Helical minibinder design against basic blue protein

The target, basic blue protein: MAKGRGSASWSARAIVTLMAVSVLLLQADYVQAATYTVGDSGIWTFNAVGWPKGKHFRAGDVLVFNYNPRMHNVVKVDSGSYNNCKTPTGAKPYTSGKDRITLSKGQNFFICNFPNHCESDMKIAVTAV

The starting binder, 85 residues: DKIDELYEEYQKIERDMLKYAKEVLEKLADNPEKREKAKELYKRQARQAVAKMEKAKNEEELEKAVEKTKEDKEEFMEELEELAK

In silico complex, binder last:
Amino acid sequence: MAKGRGSASWSARAIVTLMAVSVLLLQADYVQAATYTVGDSGIWTFNAVGWPKGKHFRAGDVLVFNYNPRMHNVVKVDSGSYNNCKTPTGAKPYTSGKDRITLSKGQNFFICNFPNHCESDMKIAVTAV
Amino acid sequence: DKIDELYEEYQKIERDMLKYAKEVLEKLADNPEKREKAKELYKRQARQAVAKMEKAKNEEELEKAVEKTKEDKEEFMEELEELAK
């Protein structure tokens, strides 16, 4: 059994093993989804547009929308619909009152489509990397 | 239950206001200034109604919020009717 230099060979294998384990641990941390409760108070309501500021989102992260489903809903929309507060024909709202929605890579737009709610800044734009 | 009935009543009031606002906007198709005023009146009304419903902490306050919303609907419809003359 050929062993290289005694402690140097041992040290090289330990270093490579630690580096490989460290890379695996960093990969696990990187892909682990985070969960965010939407809203400064944890409630999805008017004036939500500023909530994402200062937060860093990744694809696969989960947003939780808490609200009274008799008063609000959640609709995932494109940027055009977000800007003009228009619900696309055939869009299906989330209505549970505690919706868990996974972020896609890139821009994610959410509105409440009850009349006038999006226009009252019940909307958010979230970029996930 | 009574809470469910109050929210159903509110939702009917909101649907009635939206329906009437749409009818007025169609009558104002050729008047951009009045159309914008009608939209602003509806936006204000809808926001105030939701704010009252969200402030209600119990059944009694919710019932008062629904009753106020009914009264405000009548005033709102009168304002839109006057605008559409």

The site is a patch of target loops facing two binder helices. On helix 1, Asp4 forms a salt bridge with target Arg70, and Tyr7, Tyr10 and Gln11 lie along the target loop bearing Asn68, Arg70 and Met71. Helix 2 sets Arg47, Val50, Met53 and Glu54 against target Thr45, Phe46, Met71 and His72. All structures and outcomes here are computed, and none is measured experimentally.

Step 1 swaps Y7D and R44T into the binder. Tyr7 hydrogen-bonds to target Asn68 and rests against target Arg70 and Met71, while Arg44 on helix 2 has no stable contact. Predicted affinity decreases sharply, and the starting design stays. The variant cannot be placed reliably on the target. Losing the tyrosine ring is the likelier cause, since a short, charged aspartate cannot cover the same surface.

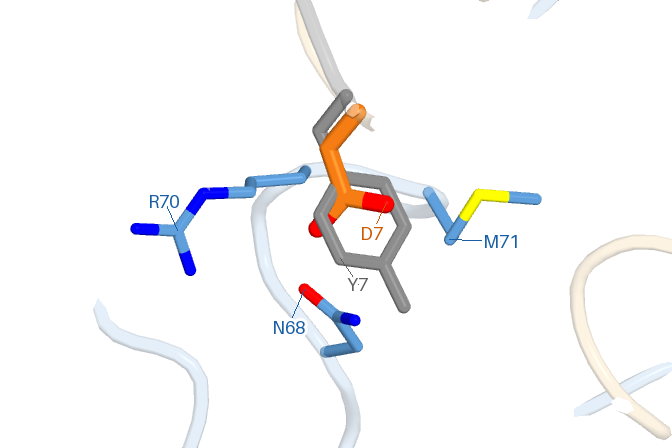
Y7D on the earlier design's pose, with the old side chain gray, the new one orange, and target Asn68, Arg70 and Met71 blue. In every panel, a dashed line is a polar contact in that particular model; only those that persist from model to model count as bonds in the text.

Step 2 makes D1S at the binder's N-terminus and Q48E on helix 2, neither position in regular contact with the target. The variant ranks better and becomes the best design so far. The new residues also stay clear of the target, so contacts do not explain the gain.

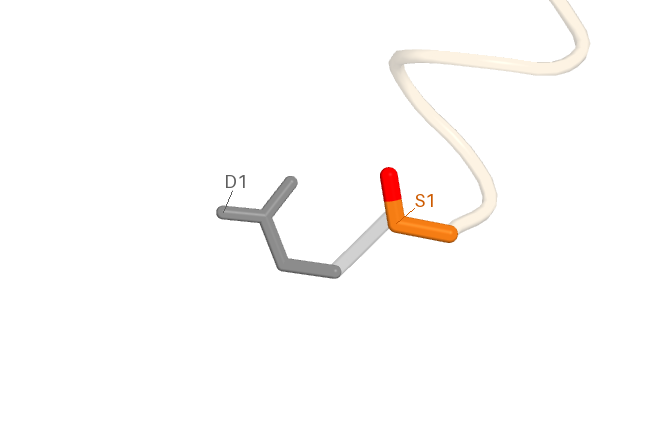
D1S, with no target residue near enough to draw.

Step 3 pairs K43S with R47S on helix 2. Lys43 grazes target Asn116, Glu119 and Ser120, and Arg47 lies against target Phe46. The pair ranks far worse and is dropped. No dependable binding pose emerges. Arginine's long chain and flat end can cover an aromatic ring as serine cannot, which makes R47S the main suspect.

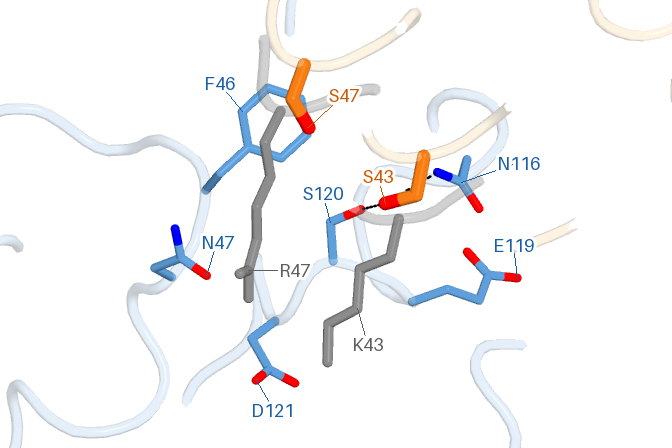
K43S and R47S near target Phe46, Asn116, Glu119 and Ser120.

Step 4 tries Y7Q and Y10M on helix 1. Both tyrosines touch target Met71, and Tyr7 also meets target Asn68 and Arg70. There is a large decrease in predicted affinity, and neither swap is kept. The binder's placement becomes uncertain. Aromatic rings pack well against methionine, and the loss of Tyr7, shared with step 1, may be responsible.

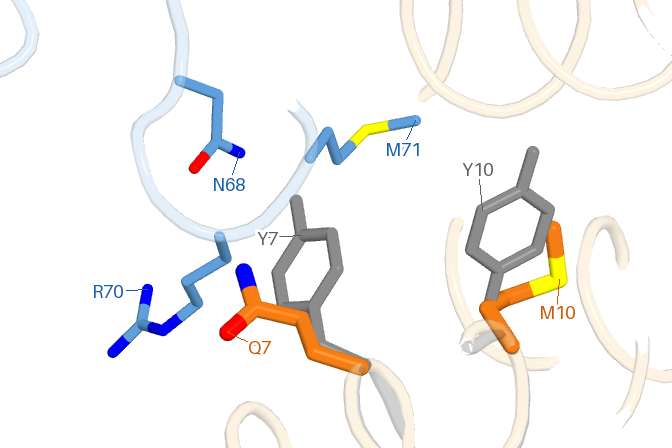
Y7Q and Y10M on the earlier design's pose, with target Asn68, Arg70 and Met71.

Step 5 introduces V50H and E54D on helix 2. Val50 sits against target Phe46 and Met71, and Glu54 hydrogen-bonds to target His72. The ranking is essentially unchanged, so the best design so far stands. His50 keeps the valine's partners, reaches target His72 and hydrogen-bonds to target His117, while the shorter Asp54 only brushes the surface. A gain and a loss may cancel.

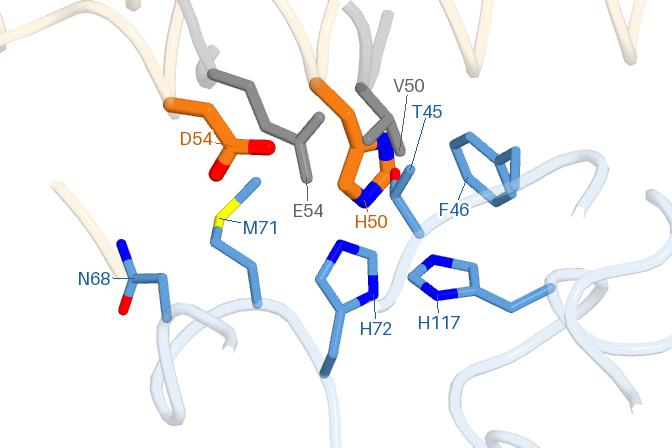
V50H and E54D with target Phe46, Met71, His72 and His117.

Step 6 is a single swap, Y42Q, where the helix 2 tyrosine leans on target Asn116. Predicted affinity increases greatly, and the swap is carried forward. Gln42 hydrogen-bonds to that asparagine, suggesting that an amide suits it better than a bulky ring. Helix 1 adjusts too: Tyr10 gains a hydrogen bond to target His117, Gln11 meets target Phe114, and Glu14 meets target Pro115. Tyr7 gives up its bond to target Asn68, so its value probably lies in packing.

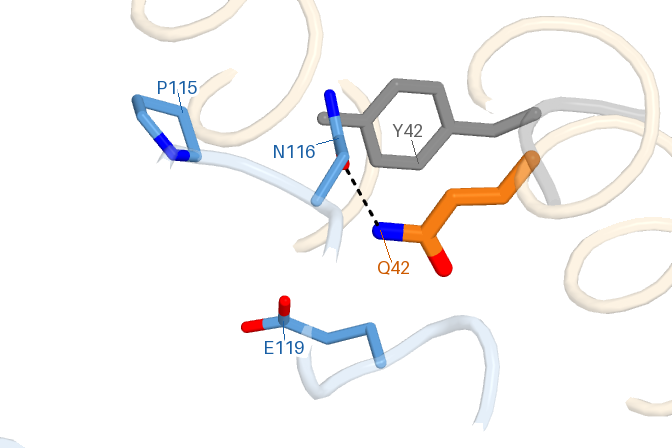
Y42Q beside target Pro115, Asn116 and Glu119.

Step 7 combines Y10V and E54D. Both old residues contact target Met71, and Tyr10 also bonds to target His117. Predicted affinity holds about level, and the swaps are not adopted. Val10 only skims target Met71, while Asp54 hydrogen-bonds to target Asn68. Either Tyr10's contacts are dispensable or the new bond makes up for them.

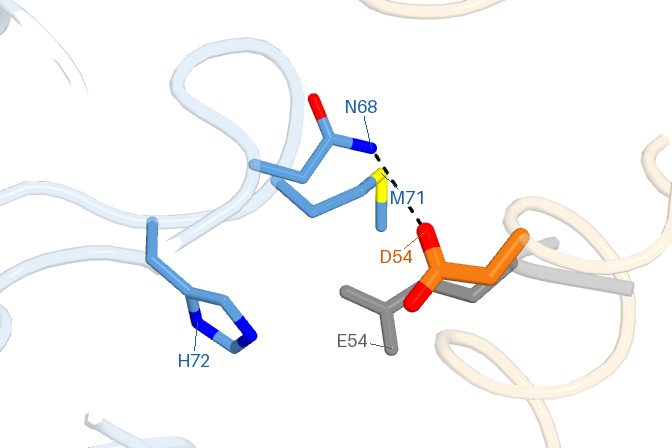
E54D with target Asn68, Met71 and His72.

Step 8 makes Q11K and K43S. Gln11 lies on target Phe114, while Lys43 now touches target Ser120 and forms a salt bridge with target Asp121. This variant ranks better and takes over as the best design so far. Lys11 and Ser43 retain the packing, though the salt bridge goes. Lysine's longer hydrocarbon stem may suit the phenyl ring, but neither swap can be credited alone. Tolerance of Ser43 here points further toward R47S as the problem in step 3.

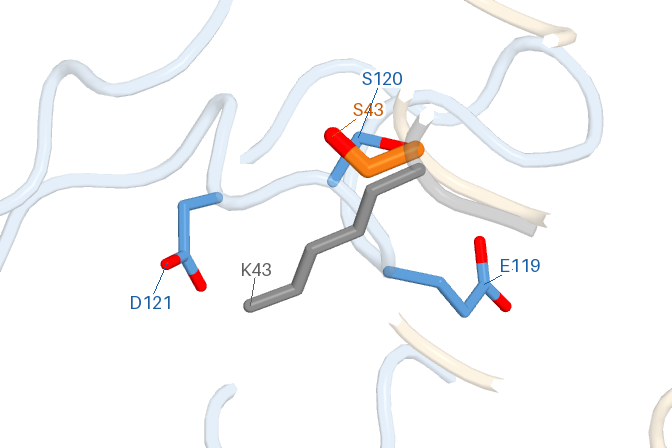
K43S next to target Glu119, Ser120 and Asp121.

Step 9 puts a tyrosine on each helix with R15Y and Q45Y. Arg15 rests on target Pro115, and Gln45 lightly touches target Asn116. The result ranks far worse and is set aside. Neither tyrosine holds a contact, and binder Tyr10, Lys11 and Glu14 lose interactions with target His117, Phe114 and Pro115, respectively. The added bulk may unseat helix 1 from this loop.

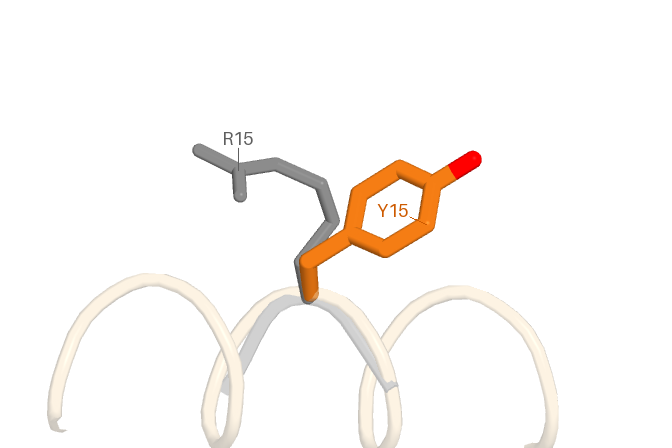
R15Y with the old binder overlaid on the new pose and no target residue close enough to draw.

Step 10 tries K11R and E54R, where Lys11 contacts target Phe114 and Glu54 contacts target Met71. Predicted affinity decreases steeply, so both are discarded. Arg11 keeps the phenylalanine contact and Arg54 hydrogen-bonds to target His72, but Val50 loses its packing there and Tyr10 its bond to target His117. The larger, oppositely charged residue at position 54 may disturb the fit, though K11R could contribute.

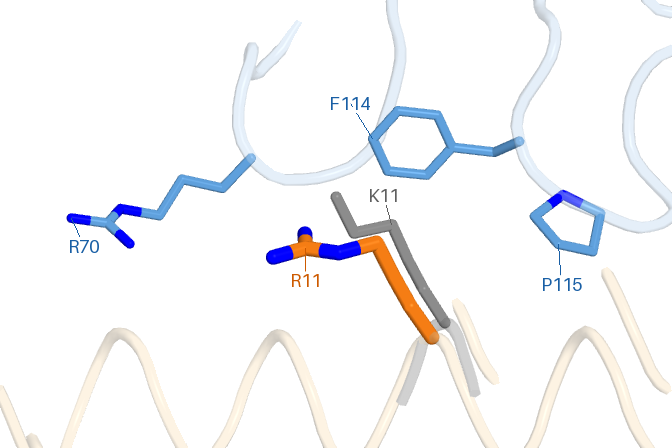
K11R with target Arg70, Phe114 and Pro115.

Step 11 brings in D4W and R47W. Asp4 pairs with the charge of target Arg70, and Arg47 covers target Phe46. The design ranks far worse than the best design so far and is dropped. It has no trustworthy modelled pose. Tryptophan cannot replace the salt bridge and may be too bulky at position 47, and either could explain the loss.

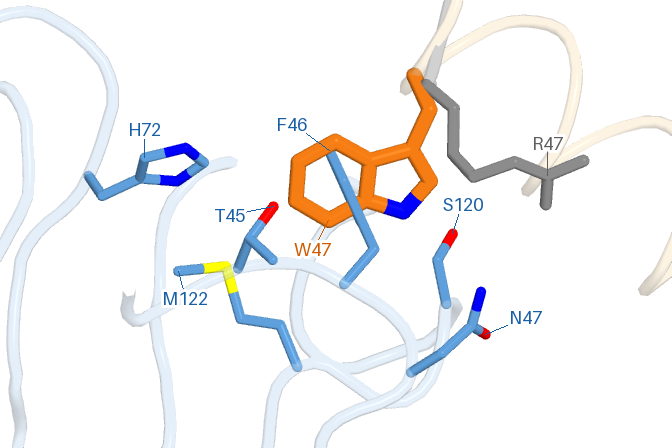
R47W on the earlier design's pose, near target Thr45, Phe46, Asn47 and His72.

Step 12 makes E14R and E40Q. Glu14 on helix 1 touches target Pro115 and hydrogen-bonds to target Asn116, while Glu40 on helix 2 has no lasting contact. Predicted affinity decreases, and the glutamates stay. Arg14 still bonds to target Asn116 and reaches the backbone of target Pro115, but neighbouring binder residues Arg15 and Leu18 lose packing on that loop. The longer side chain probably fits less snugly.

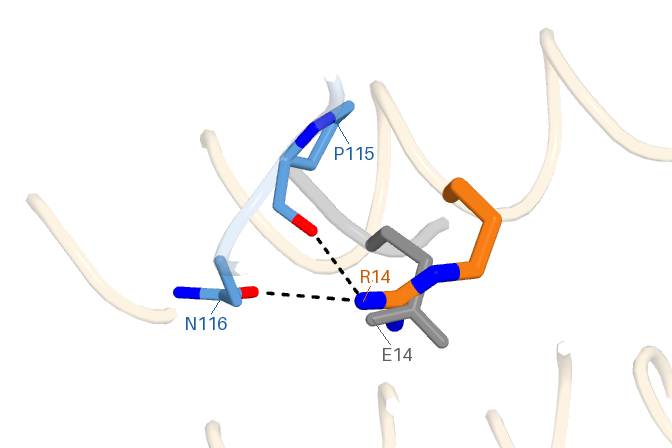
E14R against target Pro115 and Asn116.

Step 13 applies E14I alone, replacing the same partner of target Pro115 and Asn116. It ranks far worse and is not kept. Ile14 makes no consistent contact, Gln42 loses its bond to target Asn116, and Tyr10 loses its bond to target His117. Isoleucine's side chain cannot hydrogen-bond, so the glutamate appears to anchor a wider polar network, which arginine partly preserves.

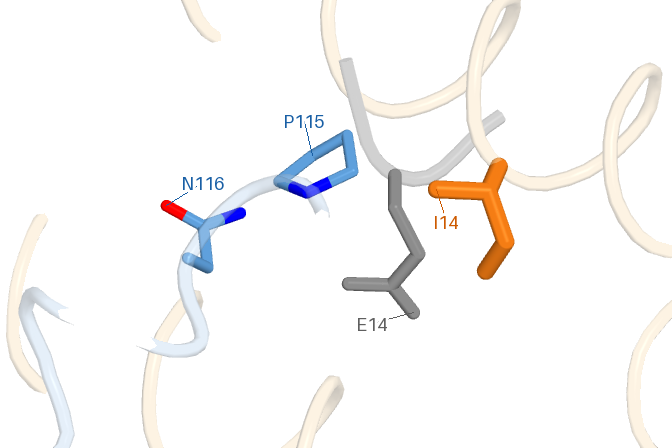
E14I with target Pro115 and Asn116.

Step 14 pairs Y10A with E54Y. Tyr10 and Glu54 both touch target Met71, with Tyr10 also bonded to target His117. A large decrease in predicted affinity rules the pair out. The binder shifts: Ala10 still meets target Met71, Tyr54 lies on target Ile43, Asn66 and Tyr67, and Lys11 and Glu14 lose packing on target Phe114 and Pro115. Since step 7 tolerates a smaller residue at position 10, the new ring may be drawing the binder aside.

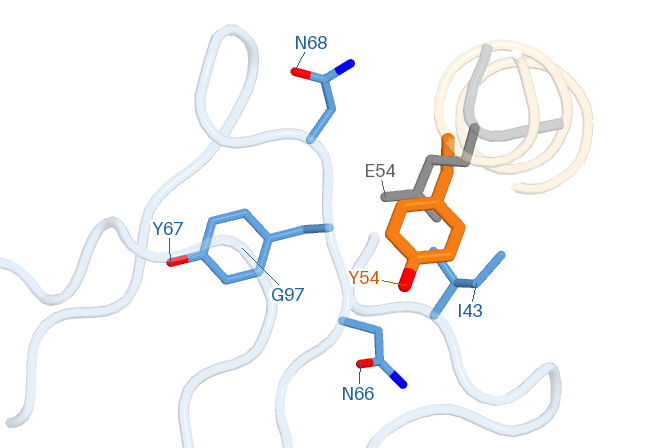
E54Y with the old binder overlaid on the new pose, near target Ile43, Asn66 and Tyr67.

Step 15 swaps in R47L and M53F on helix 2, where Arg47 meets target Phe46 and Met53 meets target Met71. The variant ranks far worse, leaving the best design so far in place. In a shifted pose, Phe53 keeps the methionine contact, but Leu47 moves to target Ser41 and Ile43. This fits a need for Arg47, although that residue is never changed alone.

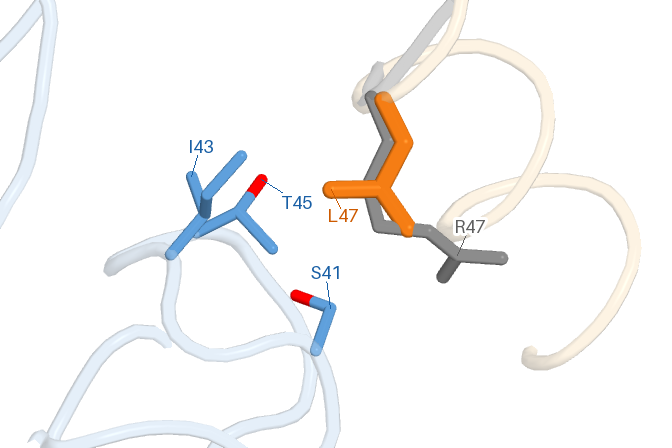
R47L with the old binder overlaid on the new pose, beside target Ser41, Ile43 and Thr45.

Step 16 makes K12Q and V50A. Lys12 on helix 1 has no regular target partner, while Val50 nestles among target Phe46, Met71 and His72. Predicted affinity is about the same, and the swaps are not carried forward. Ala50 reaches only target Phe46, and Glu54 gains a hydrogen bond to target His72, which may offset the lost packing.

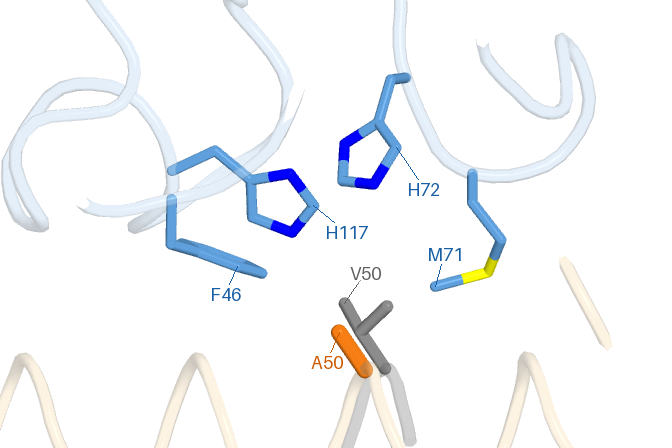
V50A with target Phe46, Met71, His72 and His117.

The best design overall carries D1S, Q11K, Y42Q, K43S and Q48E. It ranks far better than the start, and its interface is predicted with confidence.

Its sequence: SKIDELYEEYKKIERDMLKYAKEVLEKLADNPEKREKAKELQSRQAREAVAKMEKAKNEEELEKAVEKTKEDKEEFMEELEELAK

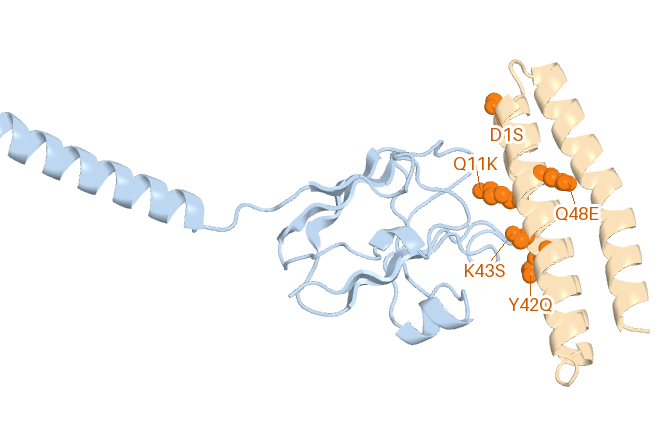
The whole final complex, with the target pale blue, the binder pale orange, and side chains that differ from the start as orange spheres.

The predictions favor a binder that covers target Phe46 and Met71 while offering polar partners to the target loop around Asn116. The clearest evidence, from single swaps, is at that asparagine: binder position 42 prefers glutamine to tyrosine, and position 14 prefers glutamate to isoleucine. Binder Lys11, Arg15 and Leu18 add packing along the same loop. Paired swaps suggest, less firmly, keeping an aromatic Tyr7 against target Arg70 and Met71, a long Arg47 over target Phe46, and an acidic Asp4 beside target Arg70.

Binder positions 10, 43 and 50 look more forgiving, accepting valine, serine, and histidine or alanine, respectively, in the combinations tried. Position 54 accepts either acidic residue. The predictions disfavor designs with arginine or tyrosine at 54, arginine or isoleucine at 14, or new aromatic bulk at 4 and 47 or at 15 and 45. A new contact is not expected to help if it costs the binder its hold on the target loop from Phe114 to His117.